# Mutating a minibinder against a PC4 C-terminal domain protein

The target is a transcriptional coactivator p15 (PC4) C-terminal domain-containing protein from Bacillota.

Target sequence: MIGGGKMSDWKNIKIDGIARIEKCVGEFQIWELRKTPYGKFKVKIFERIDGSFAGFTNIRLKSIEDGSPESGVGFGISISEALEDTLNNFMEMLNQRKELSEDDFEWSHPDDF

Starting binder: SRQALINQLLSLARELPHGEQRIDDEARFVARRLGLPSNVRTPAGRERVARAFEAKARELRRQ

Predicted complex (target, then binder):
């Protein structure tokens, strides 16, 4: 009778030319007052078609190795797990640096986060 | 899980040529964790990363 997960059908959408659909399911404001410029940044959490979650910070740390801006990235089977993983990974990146200045960071373009 | 990682690698390999920032962020992070090429600053670098992801996915699939 019931077609089951009708409301989760966005994961079943297949339209020629669309490479990826993700659902933004969380946006969190994070107060980190010691190492990040301006003391705050955001994390967005996206639900994937496979039901997993990924998180990304809107502030990036420039890699010592090649200068590439690197977002905090995390994964989980829930919003909370992905958020925690993202924050743990980003804090690890920050804590590996002996000194940080504003110039070591790059903010995402608002449309790229 | 192994299958989840395989799926992730193949998805990133397909999407990397587009040069999208969020894909670059994820791909670089995953590549560094796996000890694979991680240069996503140029199209050639993205291609190398994509090929490495495909090779890793094949390796994982054969186990």
């Amino acid at each position: 009778m019931i077609g089951g997960g009708k409301m989760s059908d966005w994961k079943n959408i297949k339209i020629d030319g669309i490479a990826r659909i993700e659902k933004c399911v969380g946006e969190f404001q994070i107060w980190e007052l010691r190492k990040t410029p301006y003391g705050k940044f955001k994390v967005k959490i996206f639900e994937r078609i496979d039901g997993s979650f990924a998180g990304f910070t809107n502030i990036r740390l420039k890699s010592i190795e090649d200068g590439s801006p690197e977002s905090g990235v995390g994964f989980g089977i829930s919003i909370s797990e992905a958020l925690e993983d993202t924050l743990n990974n980003f804090m690890e990146m920050l804590n590996q640096r002996k000194e940080l200045s504003e110039d070591d960071f790059e903010w995402s373009h608002p449309d790229d986060f | 899980s192994r299958q989840a990682l395989i799926n992730q690698l193949l998805s990133l390999a397909r999407e990397l040529p587009h040069g999208e920032q969020r894909i670059d962020d994820e791909a670089r992070f995953v590549a560094r964790r796996l000890g694979l090429p991680s240069n996503v600053r140029t199209p050639a670098g993205r291609e190398r990363v994509a090929r490495a992801f495909e090779a890793k996915a094949r390796e994982l699939r054969r186990q």

All structures and outcomes here are computed by a structure prediction model, not measured, and real binding may differ.

## The two helices facing the target

The first mutant, Glu15Gln + Phe29His, is predicted to be neutral, so the starting binder remains the running best. In binder helix 1, Gln15 still lies against target Arg20 but gives up the salt bridge. In helix 2, His29 keeps the phenylalanine's contacts with target Val73, Phe75 and Asn89, suggesting that another flat ring can serve here.

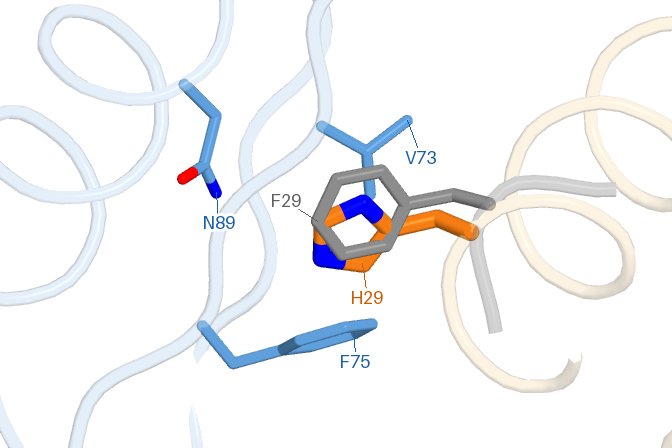
Phe29His beside target Val73, Phe75 and Asn89, with the old side chain gray, the new one orange and target residues blue. Only one of the repeated predictions is pictured each time, with dashes for its possible hydrogen bonds; the text follows the consensus of the predictions, so the two can differ.

Arg33Ile leaves predicted affinity unchanged and is not kept. Isoleucine cannot make this helix 2 arginine's hydrogen bond to target Asn89, so that bond appears dispensable.

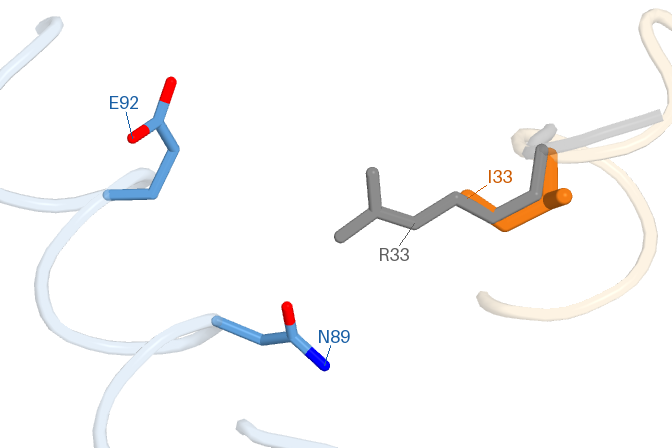
Arg33Ile with target Asn89 and Glu92.

Leu12Ala + Arg32Lys is also predicted to be neutral and is set aside. Leu12, in helix 1, only grazes target Arg20, and alanine has no steady contact. In helix 2, Lys32 keeps the salt bridge to target Glu70 but loses the one to Glu65.

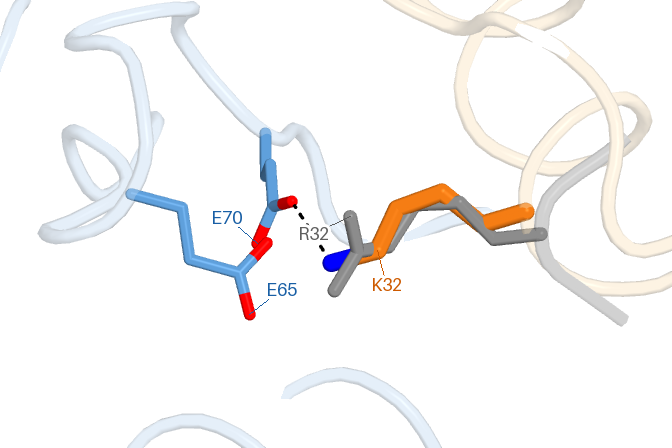
Arg32Lys with target Glu65 and Glu70.

## The middle of helix 2

With Glu15Pro + Glu26Trp, predicted affinity decreases sharply, and the mutant is dropped. No reliable binding pose emerges. In the running best, both glutamates pair with target Arg20, and Glu26 also pairs with target Arg48 while resting on Phe56 and Phe75. The mutations remove these charges, and proline may also distort helix 1.

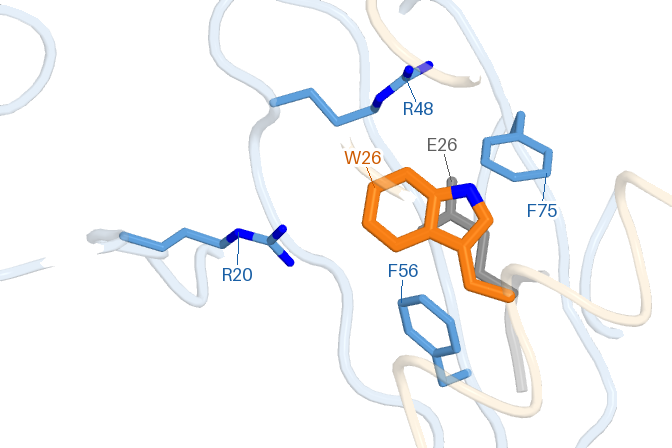
Glu26Trp with target Arg20, Arg48, Phe56 and Phe75.

Glu26Trp alone is predicted to be deleterious, though less so, and is discarded too. Tryptophan lies against target Arg48, Phe56 and Phe75 but cannot form salt bridges, and bulk apparently does not make up for charge. The milder result implies that Pro15 adds to the previous mutant's loss.

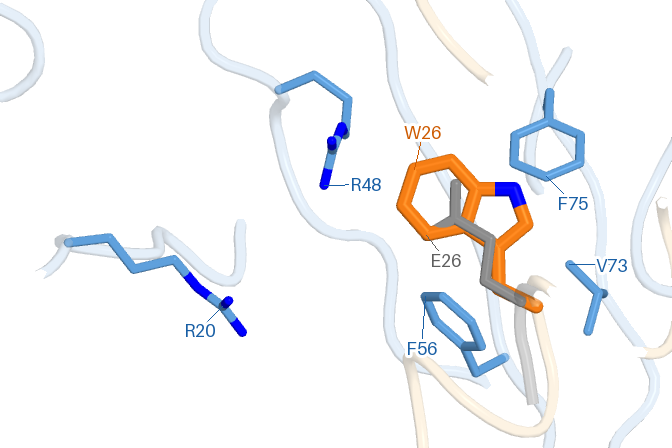
Glu26Trp with target Arg20, Arg48, Phe56, Val73 and Phe75.

Glu26Asp + Arg28Lys is predicted to be strongly deleterious and is rejected. No dependable pose is found, although both charges are conserved. Shorter Asp26 may struggle to reach the target arginines, while lysine may not reproduce the bonds from binder Arg28 to target Ser63, Asp66 and Glu70. Their effects cannot be separated here.

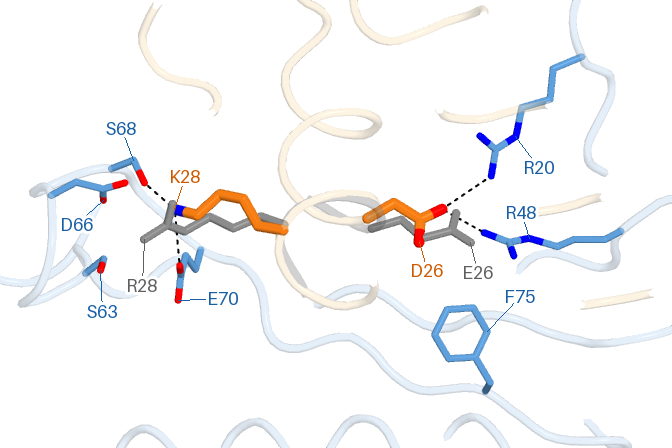
Glu26Asp + Arg28Lys with target Arg20, Arg48, Ser63, Asp66, Ser68, Glu70 and Phe75.

## Around the target's acidic patch and Arg20

Predicted affinity increases with Asn39Asp, which becomes the running best. Binder Asn39, in a loop, has no steady target contact, and aspartate brings a like charge near target Asp66. Elsewhere, binder Arg28 gains a hydrogen bond to target Ser68, and binder Glu26 loses its salt bridge to target Arg20. These contacts do not readily explain the gain.

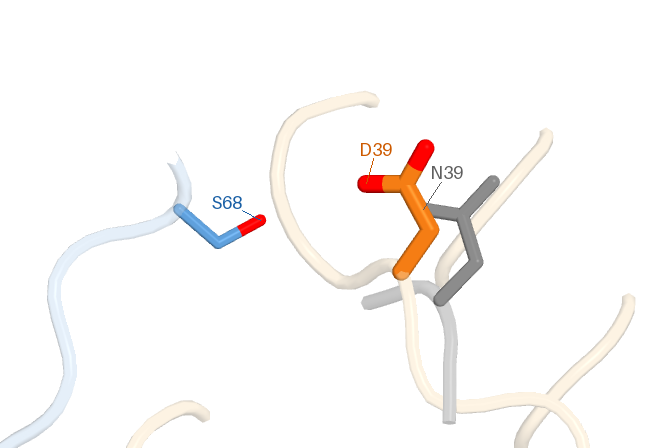
Asn39Asp with target Ser68.

Arg28Gly is predicted to be neutral and is not carried forward. Glycine gives up hydrogen bonds to target Ser63 and Ser68 and salt bridges to Asp66 and Glu70, while binder Glu26 regains its pairing with target Arg20. A well-connected side chain can evidently be expendable.

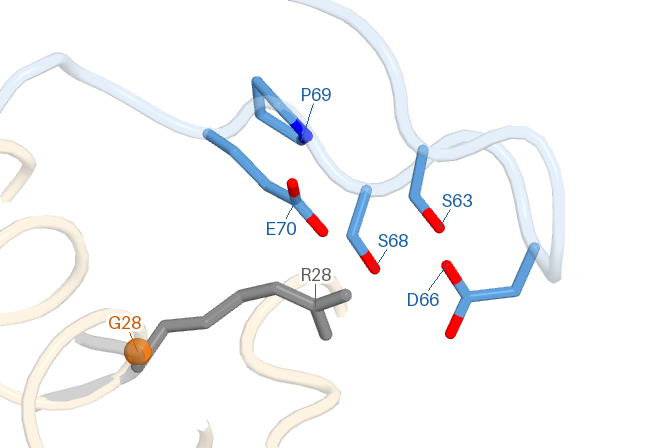
Arg28Gly with target Ser63, Asp66, Ser68, Pro69 and Glu70.

Predicted affinity holds steady with Glu15Ile, so the running best stands. Isoleucine trades the salt bridge to target Arg20 for nonpolar contact with Ala19 and Arg20. As with the earlier glutamine, the charge seems optional.

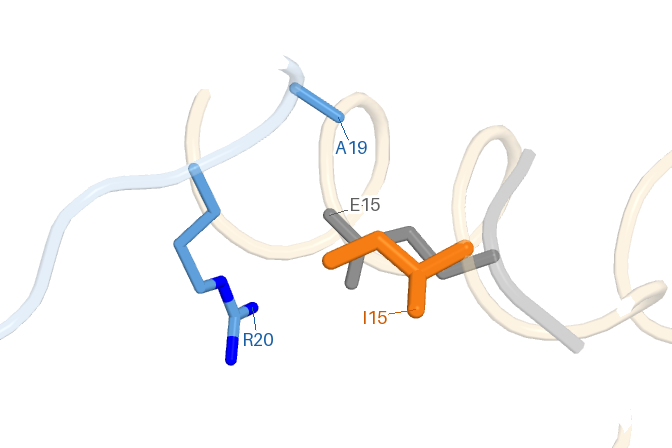
Glu15Ile with target Ala19 and Arg20.

## Along helix 2

Ile23Thr + Arg32Lys is predicted to be beneficial, and both mutations enter the running best. Thr23, like isoleucine, only brushes target Arg20, and Lys32 preserves the salt bridges to target Glu65 and Glu70. The nearly unchanged contacts offer no explanation, and neither mutation is tested alone.

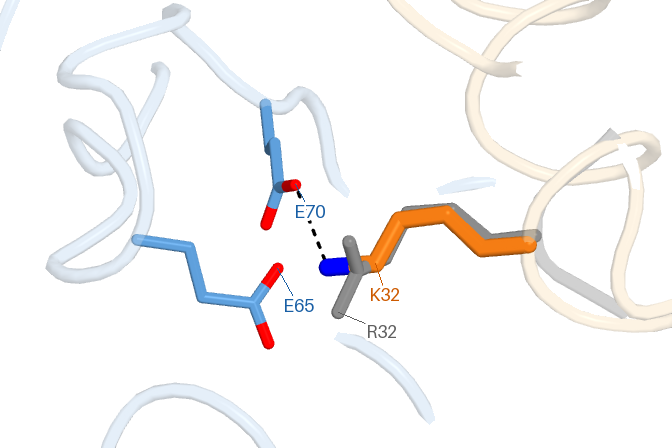
Arg32Lys with target Glu65 and Glu70.

Glu26Gln + Arg28Leu brings a large decrease in predicted affinity and is discarded. The binder adopts a different pose, with neither new residue in steady contact with the target. Since Arg28Gly is tolerated, the likelier cause is losing Glu26's salt bridge to target Arg48, though leucine may contribute.

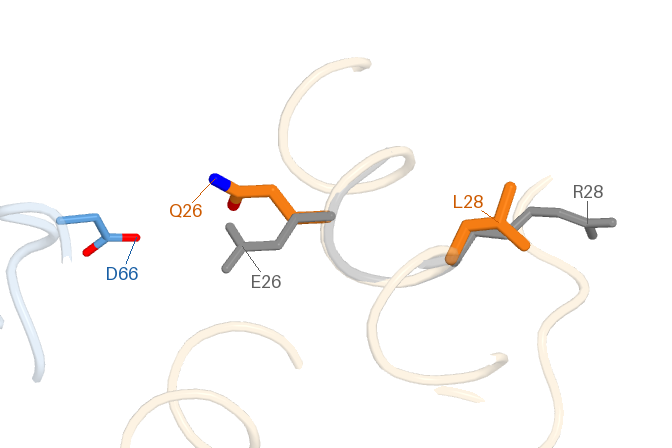
Glu26Gln + Arg28Leu with target Asp66, the earlier binder superimposed on the mutant's pose.

Glu26Gly + Phe29Met is predicted to be highly deleterious and is not kept. Gly26 loses the pairing with target Arg48 and only skims Phe56 and Val73. Met29 still covers target Val73 and Phe75 but no longer meets Asn89. Either loss could matter, and glycine may also loosen the helix.

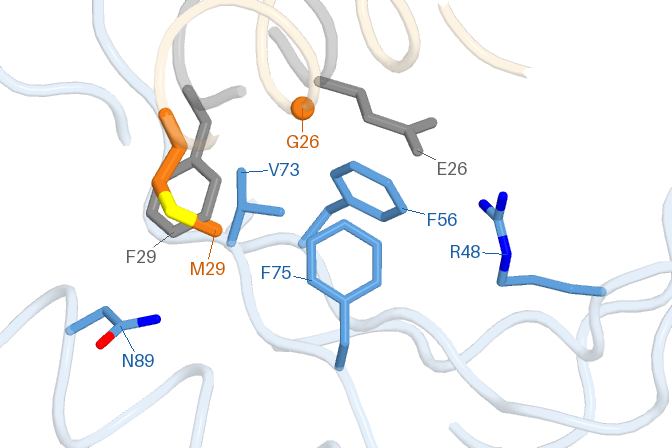
Glu26Gly + Phe29Met with target Arg48, Phe56, Val73, Phe75 and Asn89.

## The start of helix 2

Gln21Arg makes no clear difference to predicted affinity, and the running best stays. Glutamine rests against target Arg60 and Asp112. Arginine forms salt bridges to target Glu106 and Asp112, but repulsion from Arg60 may offset them.

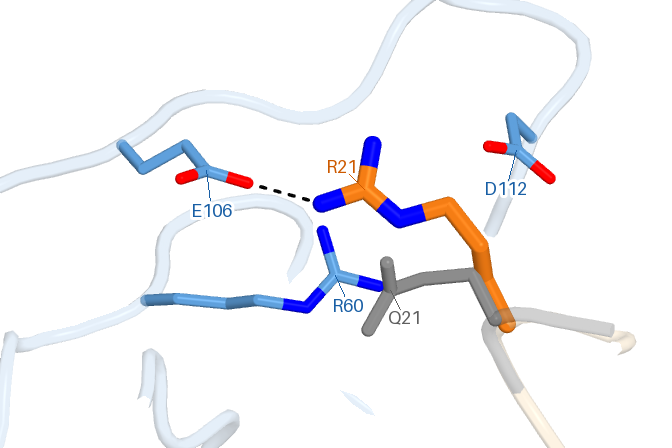
Gln21Arg with target Arg60, Glu106 and Asp112.

For Gln21Arg + Asp24Leu, predicted affinity increases, making this the running best. Arg21 now lies against target Arg60 without those salt bridges, and position 24 has no steady target contact before or after. Because Gln21Arg alone is neutral, Leu24 appears to make the difference, at least alongside Arg21. Leucine favors helices more than aspartate does and may steady helix 2.

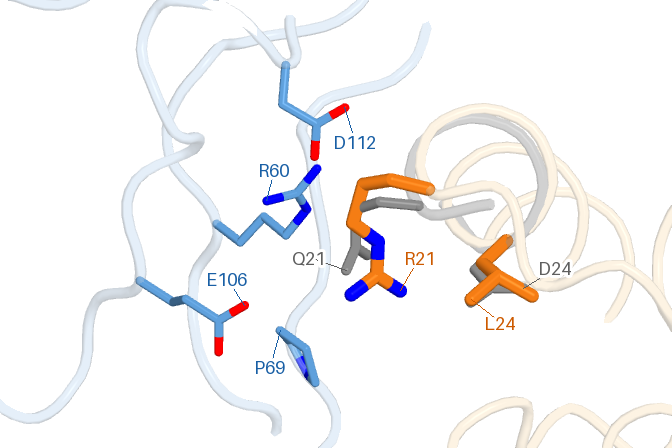
Gln21Arg + Asp24Leu with target Arg60, Pro69, Glu106 and Asp112.

## Helix 2 across the target's sheet and helix

Arg33Gln is predicted to be neutral and is left out. As with isoleucine, the hydrogen bond to target Asn89 disappears at no apparent cost.

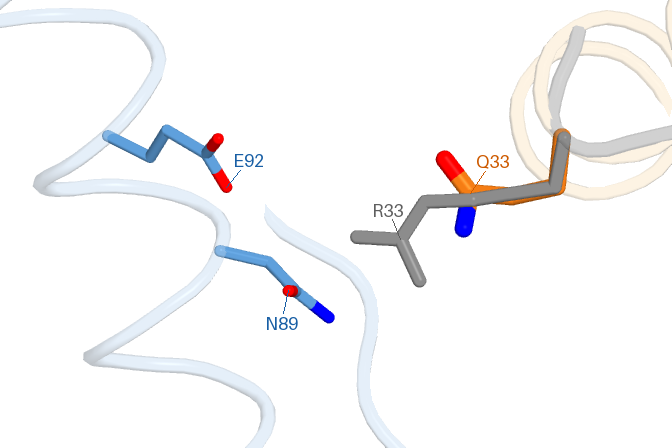
Arg33Gln with target Asn89 and Glu92.

Glu20Ser + Arg22Gln leaves predicted affinity about level and is not adopted. Binder Glu20, in a loop, loses only a faint touch on target Arg20. In helix 2, Gln22 stays on target Phe46 and Phe56 and replaces the salt bridge to target Glu22 with a hydrogen bond. Removing a positive charge near target Arg20 and Arg48 may compensate.

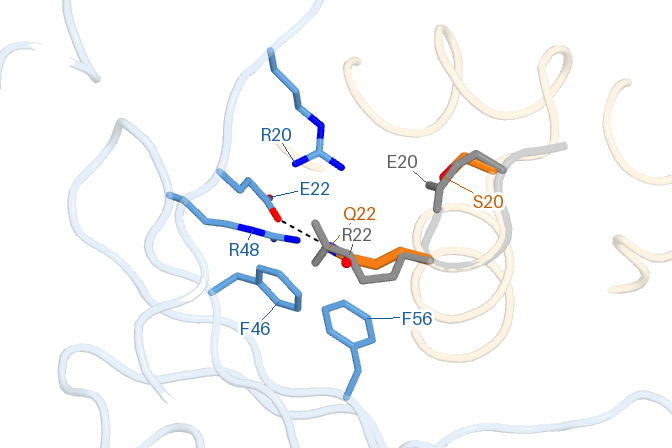
Glu20Ser + Arg22Gln with target Arg20, Glu22, Phe46, Arg48 and Phe56.

Predicted affinity decreases steeply with Arg22Met + Phe29Leu, which is rejected. Met22 lies against target Phe46, Phe56, Asp112 and Phe113 but has no polar bond to target Glu22. Leu29 keeps target Val73 and Phe75 but loses Asn89. The missing polar group, the missing ring or both could be responsible.

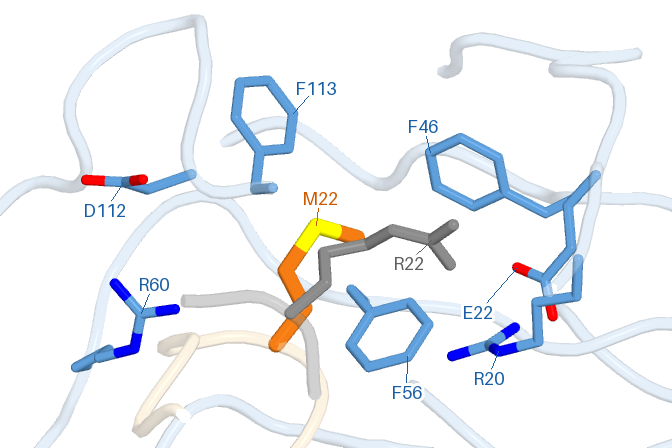
Arg22Met with target Arg20, Glu22, Phe46, Phe56, Arg60, Asp112 and Phe113.

Glu26Ser + Arg28Gln is predicted to be strongly deleterious and is dropped. The pose shifts, and Ser26 loses target Arg48 while only grazing Phe56, Val73 and Phe75. Gln28 hydrogen-bonds to target Ser68 and the Pro69 backbone but forms no salt bridges. Losing Glu26 is again the likelier cause.

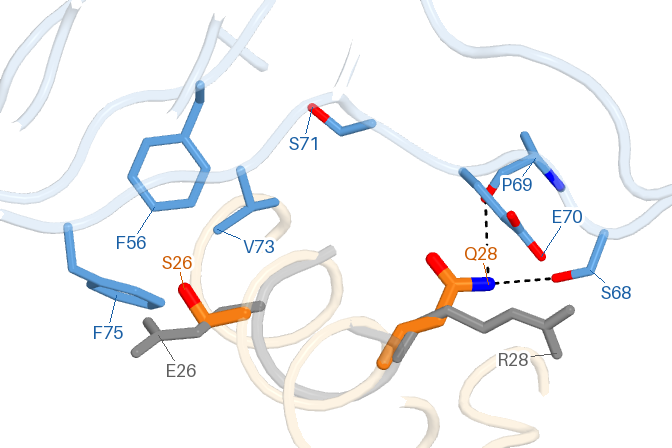
Glu26Ser + Arg28Gln with target Phe56, Ser68, Pro69, Glu70, Ser71, Val73 and Phe75.

## What the target wants from a binder

The overall best carries Gln21Arg + Ile23Thr + Asp24Leu + Arg32Lys + Asn39Asp. Its predicted affinity is far above that of the starting binder, and its interface is modelled with confidence.

Final binder: SRQALINQLLSLARELPHGERRTLDEARFVAKRLGLPSDVRTPAGRERVARAFEAKARELRRQ

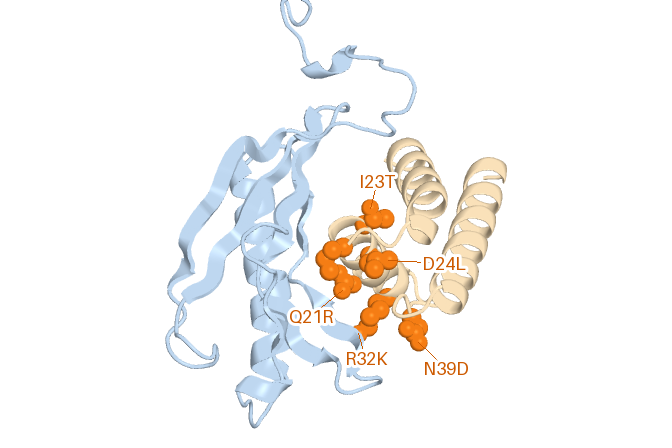
The whole final complex, with the target pale blue, the binder pale orange and side chains that differ from the start as orange spheres.

The predictions favor a binder whose helix 2 lies across the target's sheet. The clearest preference is glutamate at binder position 26, pairing with target Arg48 and resting on Phe56 and Phe75. Every mutant that replaces it fares worse, although only tryptophan is tested alone.

On evidence from paired mutations, position 29 seems to need a flat ring over target Val73, Phe75 and Asn89. Position 22 seems to need a long polar side chain that covers target Phe46 and Phe56 and bonds to target Glu22. Binder Asp25, which pairs with target Arg60, and Arg41, which bonds to target Ser68, also contribute contacts but are untested.

Position 32 is positively charged in every design and faces target Glu65 and Glu70, while the polar bonds from positions 15, 28 and 33 look individually dispensable. The predicted gains come with Asp39, Thr23 with Lys32, and Leu24 with Arg21, none through an obvious new bond of its own to the target. The predictions argue against replacing Glu26, putting proline at position 15, or making positions 22 and 29 aliphatic together.